The target was a polyketide cyclase from Listeria.

Target sequence: MRTKVSLLIRKPVNKVFEAFINPEITTRFWFSKSSGKLVQGQKVTWEWEIYGVTDEVYVQEIVPNERIHIQAKNLQETIFRFTPFSETETVVEIDNGEFETLEEIIDTTEGYTLVLSGLKAVLEHDLNLHLIEDKHPDARV

Starting minibinder sequence: RLRRLLRALIRFFKMLGMTPEELFEQLLRYYERKAESDPEWRRRYEELRRYYEDYRRNRGDDDFFRR

Predicted complex (target, then binder):
């Protein structure tokens, strides 16, 4: 079973794609810090500072303006797909898995829906909503 | 409450392929550093250690994190 979440973003495909490559943008809606931009064949380390947690992912494939494929240490896969809906609009799909339980599908669907919602706020409105941080408020105390 | 937070984080970091053991190990190091100068963080660290030991004793219990 795989989690698939999608959302229309009212920006050209190159802008939406860049938001996932460039941590100056990605850190506004997802993780707190990154060791660098995504580069095919390289590892990147992401940090969630409020939790004191880091994770390392491997960038298996980048197809400019079309697809990013990353792999976790446990070989779990995440694929970002970018499809122009018009010259100024892009559908983003996040495809994550594989999972064995409905609970995992529910949890990952919720998490990536928040990621895409934050992306929409950043790109369309220049607003940081802090959705990931505010999903886990107990971490702040 | 720490148990509520840990359940939420374990579920959250599954989307990134992190195992509960990896998460616990990182949190233990982070809490220990915060506890060096703060009694409140010392209490949180000790509670986290106890919860991790419970997890280790119950390894293989698929329902452990649903409680």
């Amino acid at each position: 079973m795989r989690t698939k979440v999608s959302l229309l973003i009212r920006k050209p495909v190159n802008k939406v794609f860049e938001a996932f490559i460039n941590p100056e943008i990605t850190t506004r809606f997802w993780f707190s810090k990154s060791s660098g931009k995504l580069v095919q064949g390289q590892k990147v380390t992401w940090e969630w500072e409020i939790y004191g947690v880091t994770d390392e992912v491997y960038v298996q494939e980048i197809v400019p303006n079309e697809r990013i494929h990353i792999q976790a240490k446990n070989l779990q896969e995440t694929i970002f797909r970018f499809t122009p809906f018009s010259e100024t609009e892009t559908v983003v799909e996040i495809d994550n898995g594989e999972f064995e339980t409905l609970e995992e599908i529910i949890d990952t669907t919720e998490g990536y829906t928040l990621v895409l919602s934050g992306l929409k706020a950043v790109l369309e409105h220049d607003l940081n909503l802090h959705l990931i941080e505010d999903k886990h408020p107990d971490a702040r105390v | 409450r720490l148990r509520r937070l840990l359940r939420a984080l374990i579920r959250f970091f599954k989307m990134l392929g992190m195992t509960p053991e990896e998460l616990f190990e990182q949190l233990l190091r982070y809490y220990e550093r915060k506890a060096e100068s703060d009694p409140e963080w010392r209490r949180r660290y000790e509670e986290l250690r106890r919860y991790y030991e419970d997890y280790r004793r119950n390894r293989g219990d698929d329902d452990f994190f649903r409680r």

All structures were predicted, and every binding outcome was computed from their interfaces rather than measured.

The first candidate, carrying R4Y, L9Y and M15R in the binder's first helix, was predicted to bind far more weakly than the baseline, the starting design. It had no reliable pose. Originally, Arg4 formed a salt bridge with target Asp138, Leu9 lay against Tyr51 and His136, and Met15 sat among Trp30, Thr108, Gly111 and Tyr112. A charge in that largely nonpolar site was plausibly costly, although the mutations were not separated.

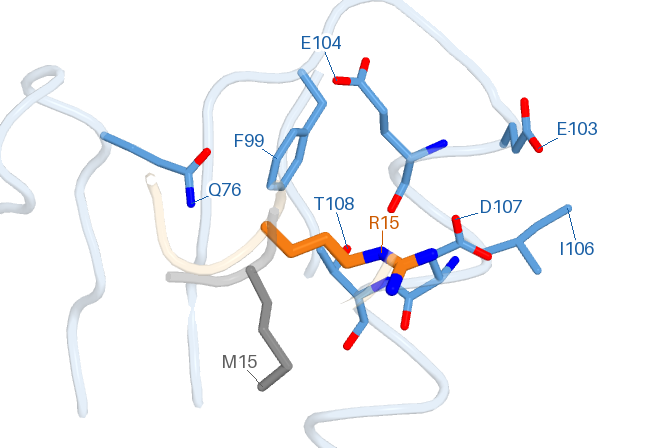
M15R, overlaid on the earlier pose near target Gln76, Asp107 and Thr108, with the old side chain gray, the new one orange and target residues blue. Throughout, dashed lines are the polar contacts of just the one model drawn; some don't hold up in repeat predictions, and the text doesn't count them.

What G17T produced was essentially unaltered predicted binding. Gly17, in a binder loop, had made a backbone hydrogen bond to target Asn74, whereas threonine hydrogen-bonded to Asp55 and touched Ala72. Elsewhere, binder Lys14 gained a salt bridge to Glu104 but lost its backbone bond to Gln76. Such exchanges may have balanced out, and the mutation was not kept.

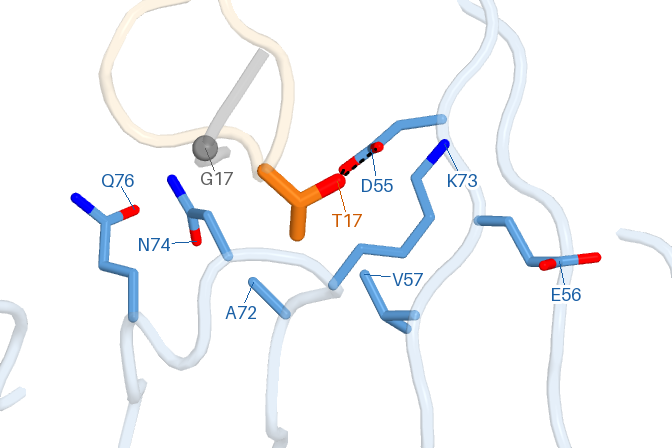
G17T with target Asp55, Ala72 and Asn74.

With F12L, Q26R and R66L in place, the modelled binder fell far short of the baseline and could not be placed with confidence. Phe12 had rested against target Trp48, Ile132 and His136; Gln26, in the second helix, had hydrogen-bonded to the Thr54 backbone; and Arg66, in the tail, had paired with Glu103. Reduced aromatic packing or the loss of either polar link could have been responsible.

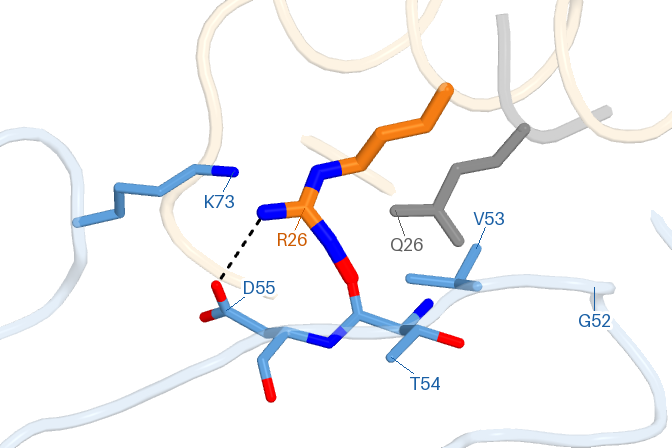
Q26R with target Val53, Thr54 and Asp55.

The next candidate combined F12Y, L23R and R66Y. These were predicted to hurt binding, and the pose was again uncertain. They added a hydroxyl beside target Trp48 and Ile132, put a charge where the second helix's Leu23 had met Val53, and removed the charge that paired with Glu103. Polar groups may have suited those hydrophobic contacts poorly, but no single cause was established.

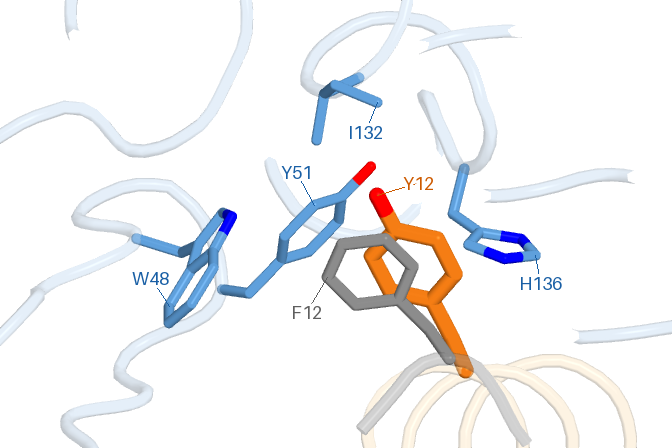
F12Y with target Trp48, Ile132 and His136.

R4N was compared with the baseline, and the computed outcome was flat for binding. The shorter, neutral asparagine only grazed target Asp138, giving up arginine's salt bridge. That ion pair therefore appeared dispensable, perhaps because water competed for both charges. Arg4 was retained.

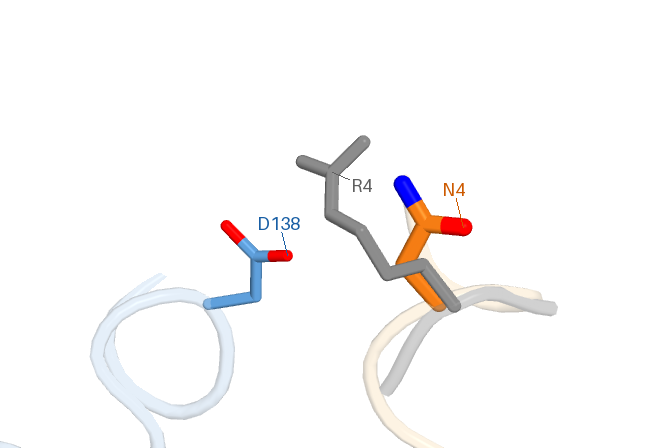
R4N with target Asp138.

A8G and W41Y were assessed together, and the verdict was a large predicted gain. Ala8 had scarcely reached target His136, whereas Gly8 made a backbone hydrogen bond to it, possibly because losing the methyl group let the first helix approach more closely. In the third helix, Tyr41 settled against Val141, where tryptophan had made no stable contact. Binder Glu40 also reached Val141, and Arg44 gained a hydrogen bond to the Asp138 backbone. Neither mutation could be credited alone, and both entered the baseline.

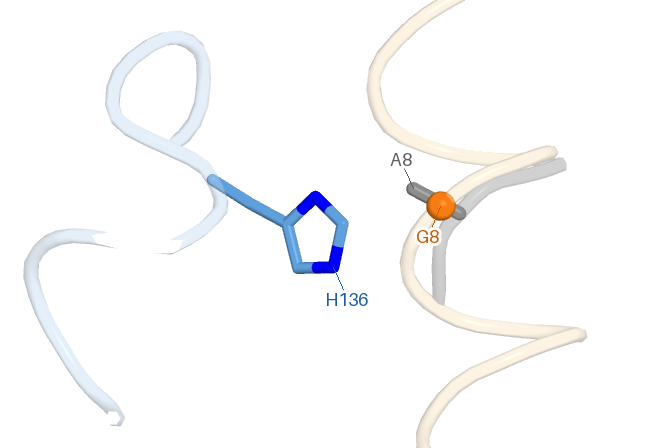
A8G with target His136.

The L5N and R44Q candidate was predicted to bind much more weakly than this baseline. In the first helix, Asn5 preserved leucine's contacts with target Asp138 and Ala139 and added a hydrogen bond to the Asp138 backbone. Arg44, however, had hydrogen-bonded to the backbone of Asp138 and Arg140 and leaned against Val141, while Gln44 held no lasting contact. The loss of this third-helix anchor was the likelier cause.

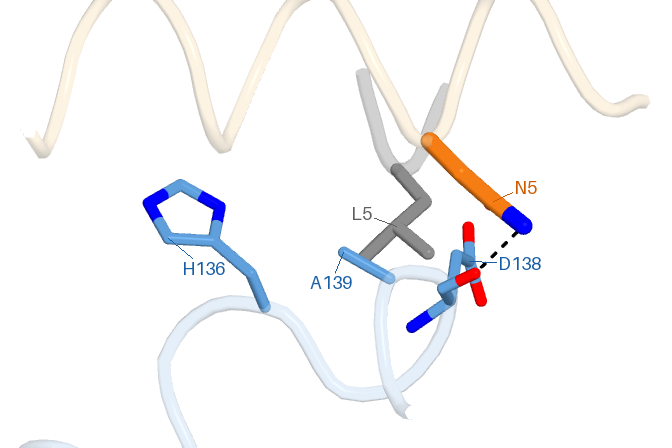
L5N with target Asp138 and Ala139.

What L16Q produced was tighter predicted binding. At the end of the first helix, Leu16 had contacted Trp46, Trp48 and Asp55 on the target's strands. Glutamine maintained that packing and hydrogen-bonded to Asp55, suggesting that its methylene groups suited the aromatic rings while its amide satisfied the neighbouring acid. Although binder Met15 lost a backbone bond to Tyr112, the mutation was carried forward.

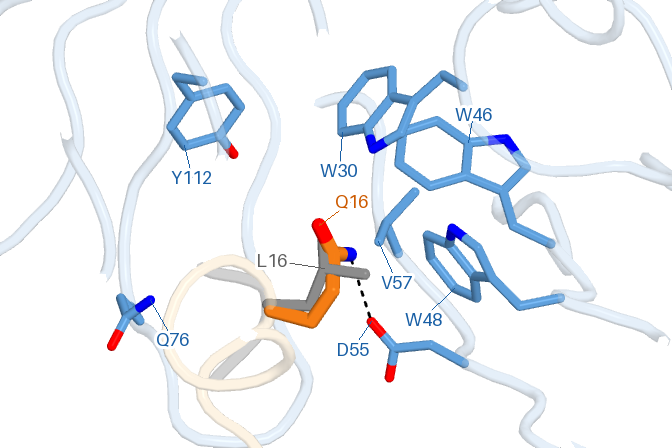
L16Q with target Trp46, Trp48 and Asp55.

With R1S and Y30F in place, the binder was predicted to match the baseline. Ser1 made a backbone hydrogen bond to target Asp138, which the terminal arginine had only brushed. In the second helix, Phe30 kept tyrosine's contact with Gly52 and also reached Tyr51. These additions brought no evident benefit, and neither was adopted.

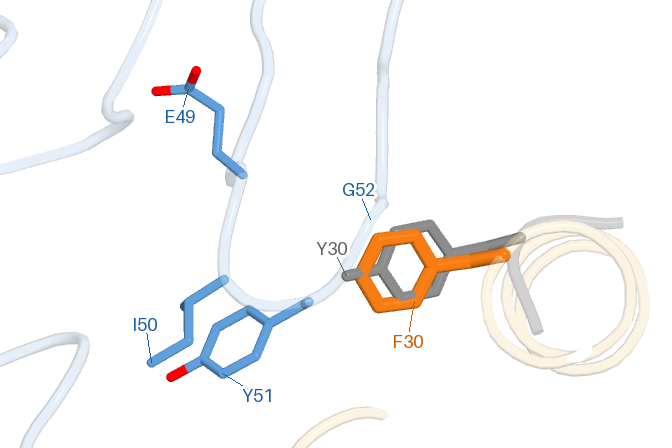
Y30F with target Tyr51 and Gly52.

Another candidate paired L5I with F13I. The combination was predicted to hurt binding severely and gave no dependable pose. Leu5 had lain against target Asp138 and Ala139, and Phe13, also in the first helix, against Trp48, Tyr51 and Val53. Isoleucine may have filled the latter site poorly, and its branching near the backbone could have strained the helix at either position.

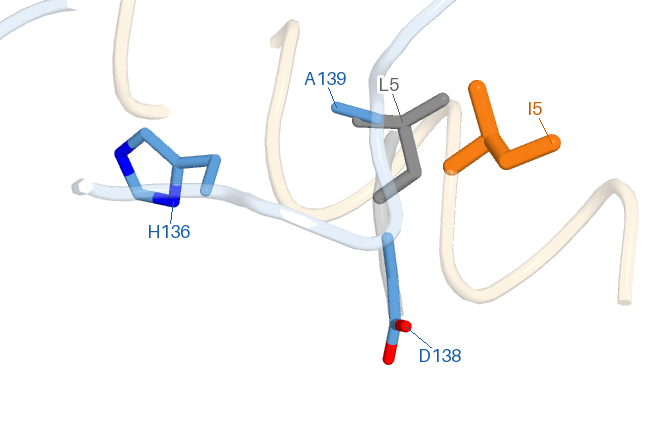
L5I with target Asp138 and Ala139.

M18V, Y30F and S37T were compared as a set with the baseline, and the computed outcome was negative for binding. Met18, in the loop after the first helix, had spanned target Val53 and Asp55, but valine reached only Asp55. Nearby, binder Gln16 lost its packing with Trp46 and Asp55. Phe30 again met Tyr51 and Gly52, and position 37 stayed off the interface, making the shorter side chain at 18 the most plausible cause.

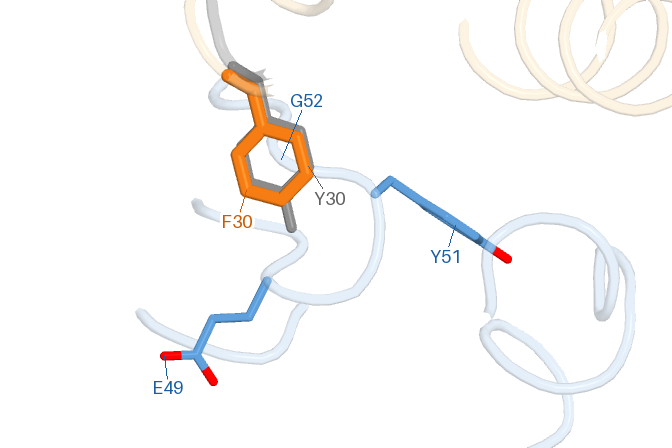
Y30F with target Glu49, Tyr51 and Gly52.

F13L and Q26A were assessed next, and the verdict was a large predicted loss, with no trustworthy pose. Leucine removed the ring that had met target Trp48, Tyr51 and Val53, while alanine could not reproduce glutamine's hydrogen bond to the Thr54 backbone. Both aliphatic replacements of Phe13 had thus accompanied large losses, as had both replacements of Gln26, though always alongside other mutations.

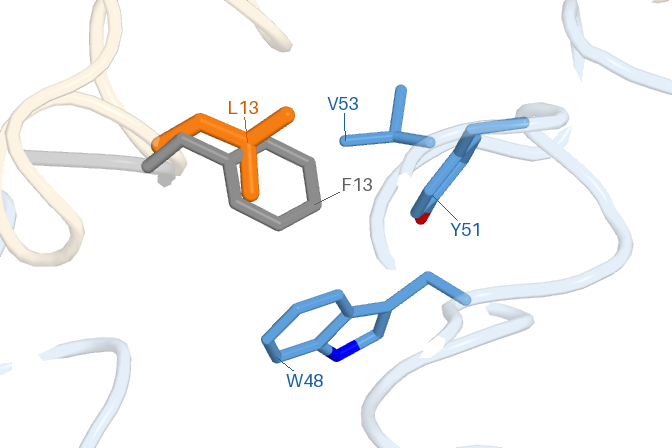
F13L with target Trp48, Tyr51 and Val53.

The Y30F, D38N and P39E candidate was predicted to bind more strongly than the baseline, which it replaced. Phe30 touched target Gly52 just as tyrosine had. Asn38, in the loop before the third helix, came marginally into contact with Val141, and position 39 remained away from the target. The contacts did not explain the gain. Y30F had not accompanied an improvement earlier, so an effect of the other mutations on the start of that helix was possible.

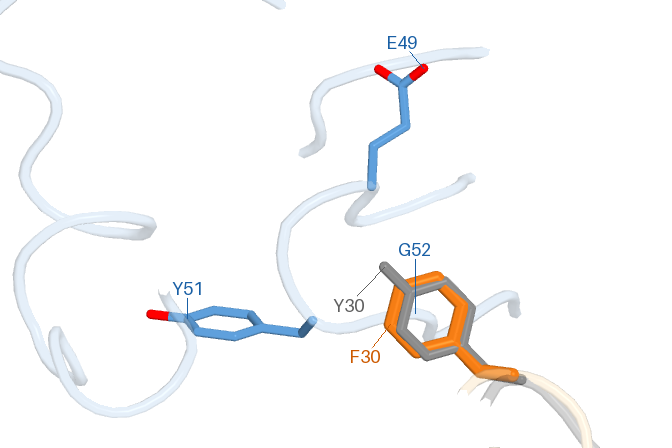
Y30F beside target Glu49, Tyr51 and Gly52.

What R44N produced was far weaker predicted binding. Asparagine lost arginine's hydrogen bonds to the backbone of target Asp138 and Arg140 and retained only a glancing contact with Val141. This single mutation supported the earlier reading of R44Q: a shorter, neutral amide apparently could not replace arginine's reach and hydrogen-bonding guanidinium group.

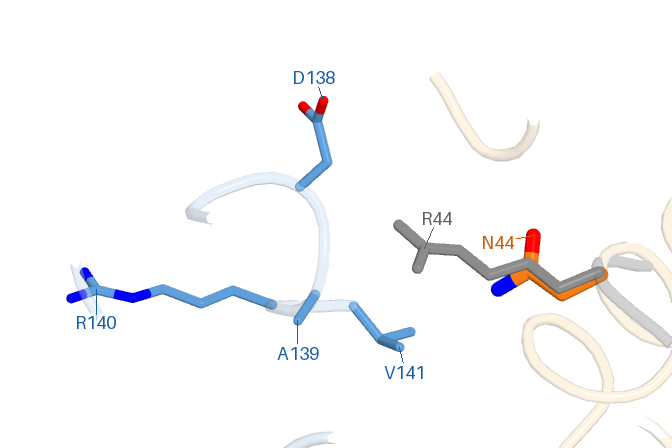
R44N with target Asp138, Arg140 and Val141.

With Q16H and E40L in place, the modelled binder underperformed the baseline. His16 kept the hydrogen bond to target Asp55 and the packing with Trp46 and Trp48, and added a hydrogen bond to Trp30. Leu40, in the third helix, touched Val141 as glutamate had. Binder Phe12 moved off Gly111 and Met18 off Asp55, so the rigid ring may have displaced its neighbours, but a cost from E40L could not be excluded.

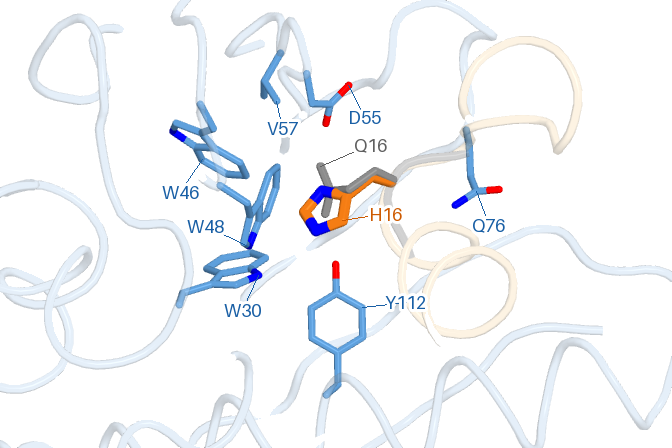
Q16H with target Trp30, Trp46, Trp48 and Asp55.

A further candidate carried F30H. It was predicted to leave binding about the same and was not adopted. Histidine lay against target Gly52 as phenylalanine and tyrosine had, suggesting that this site accepted rings of differing polarity.

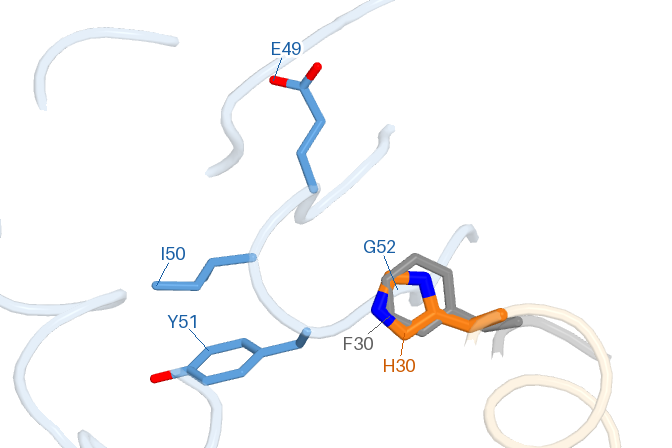
F30H with target Tyr51 and Gly52.

The best design overall carried A8G, L16Q, Y30F, D38N, P39E and W41Y. It had a confidently modelled interface and far stronger predicted binding than the starting design.

Final sequence: RLRRLLRGLIRFFKMQGMTPEELFEQLLRFYERKAESNEEYRRRYEELRRYYEDYRRNRGDDDFFRR

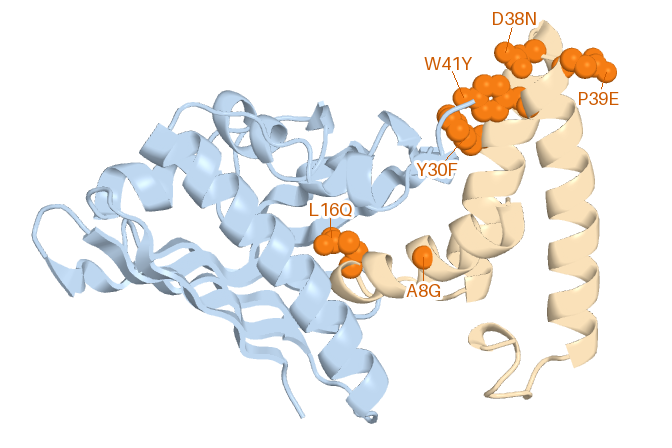
The final complex, with the target pale blue, the binder pale orange and side chains that differ from the start shown as orange spheres.

The predictions favored a first helix that presented hydrophobic side chains to the target: Phe12 and Phe13 around Trp48, Leu9 against Tyr51, and Met15 between Trp30 and Tyr112. Binder Met18 and Leu23 covered target Val53, and Gln26 bonded to the Thr54 backbone. Support for these choices came from combined mutations. The clearest individual preferences were glutamine at binder position 16, combining packing with a hydrogen bond to target Asp55, and arginine at 44, reaching the backbone of Asp138 and Arg140. Gly8 and Tyr41 were favored as a pair, facing target His136 and Val141, as was the set of Phe30, Asn38 and Glu39.

Binder positions 4, 17 and 30 tolerated the replacements tested, and extra contacts alone did not ensure better predicted binding. The predictions argued most directly against shortening Arg44 and, less certainly, against shrinking Phe12, Phe13 or Met18, replacing Gln26, or placing charges at the hydrophobic contacts of positions 15 and 23.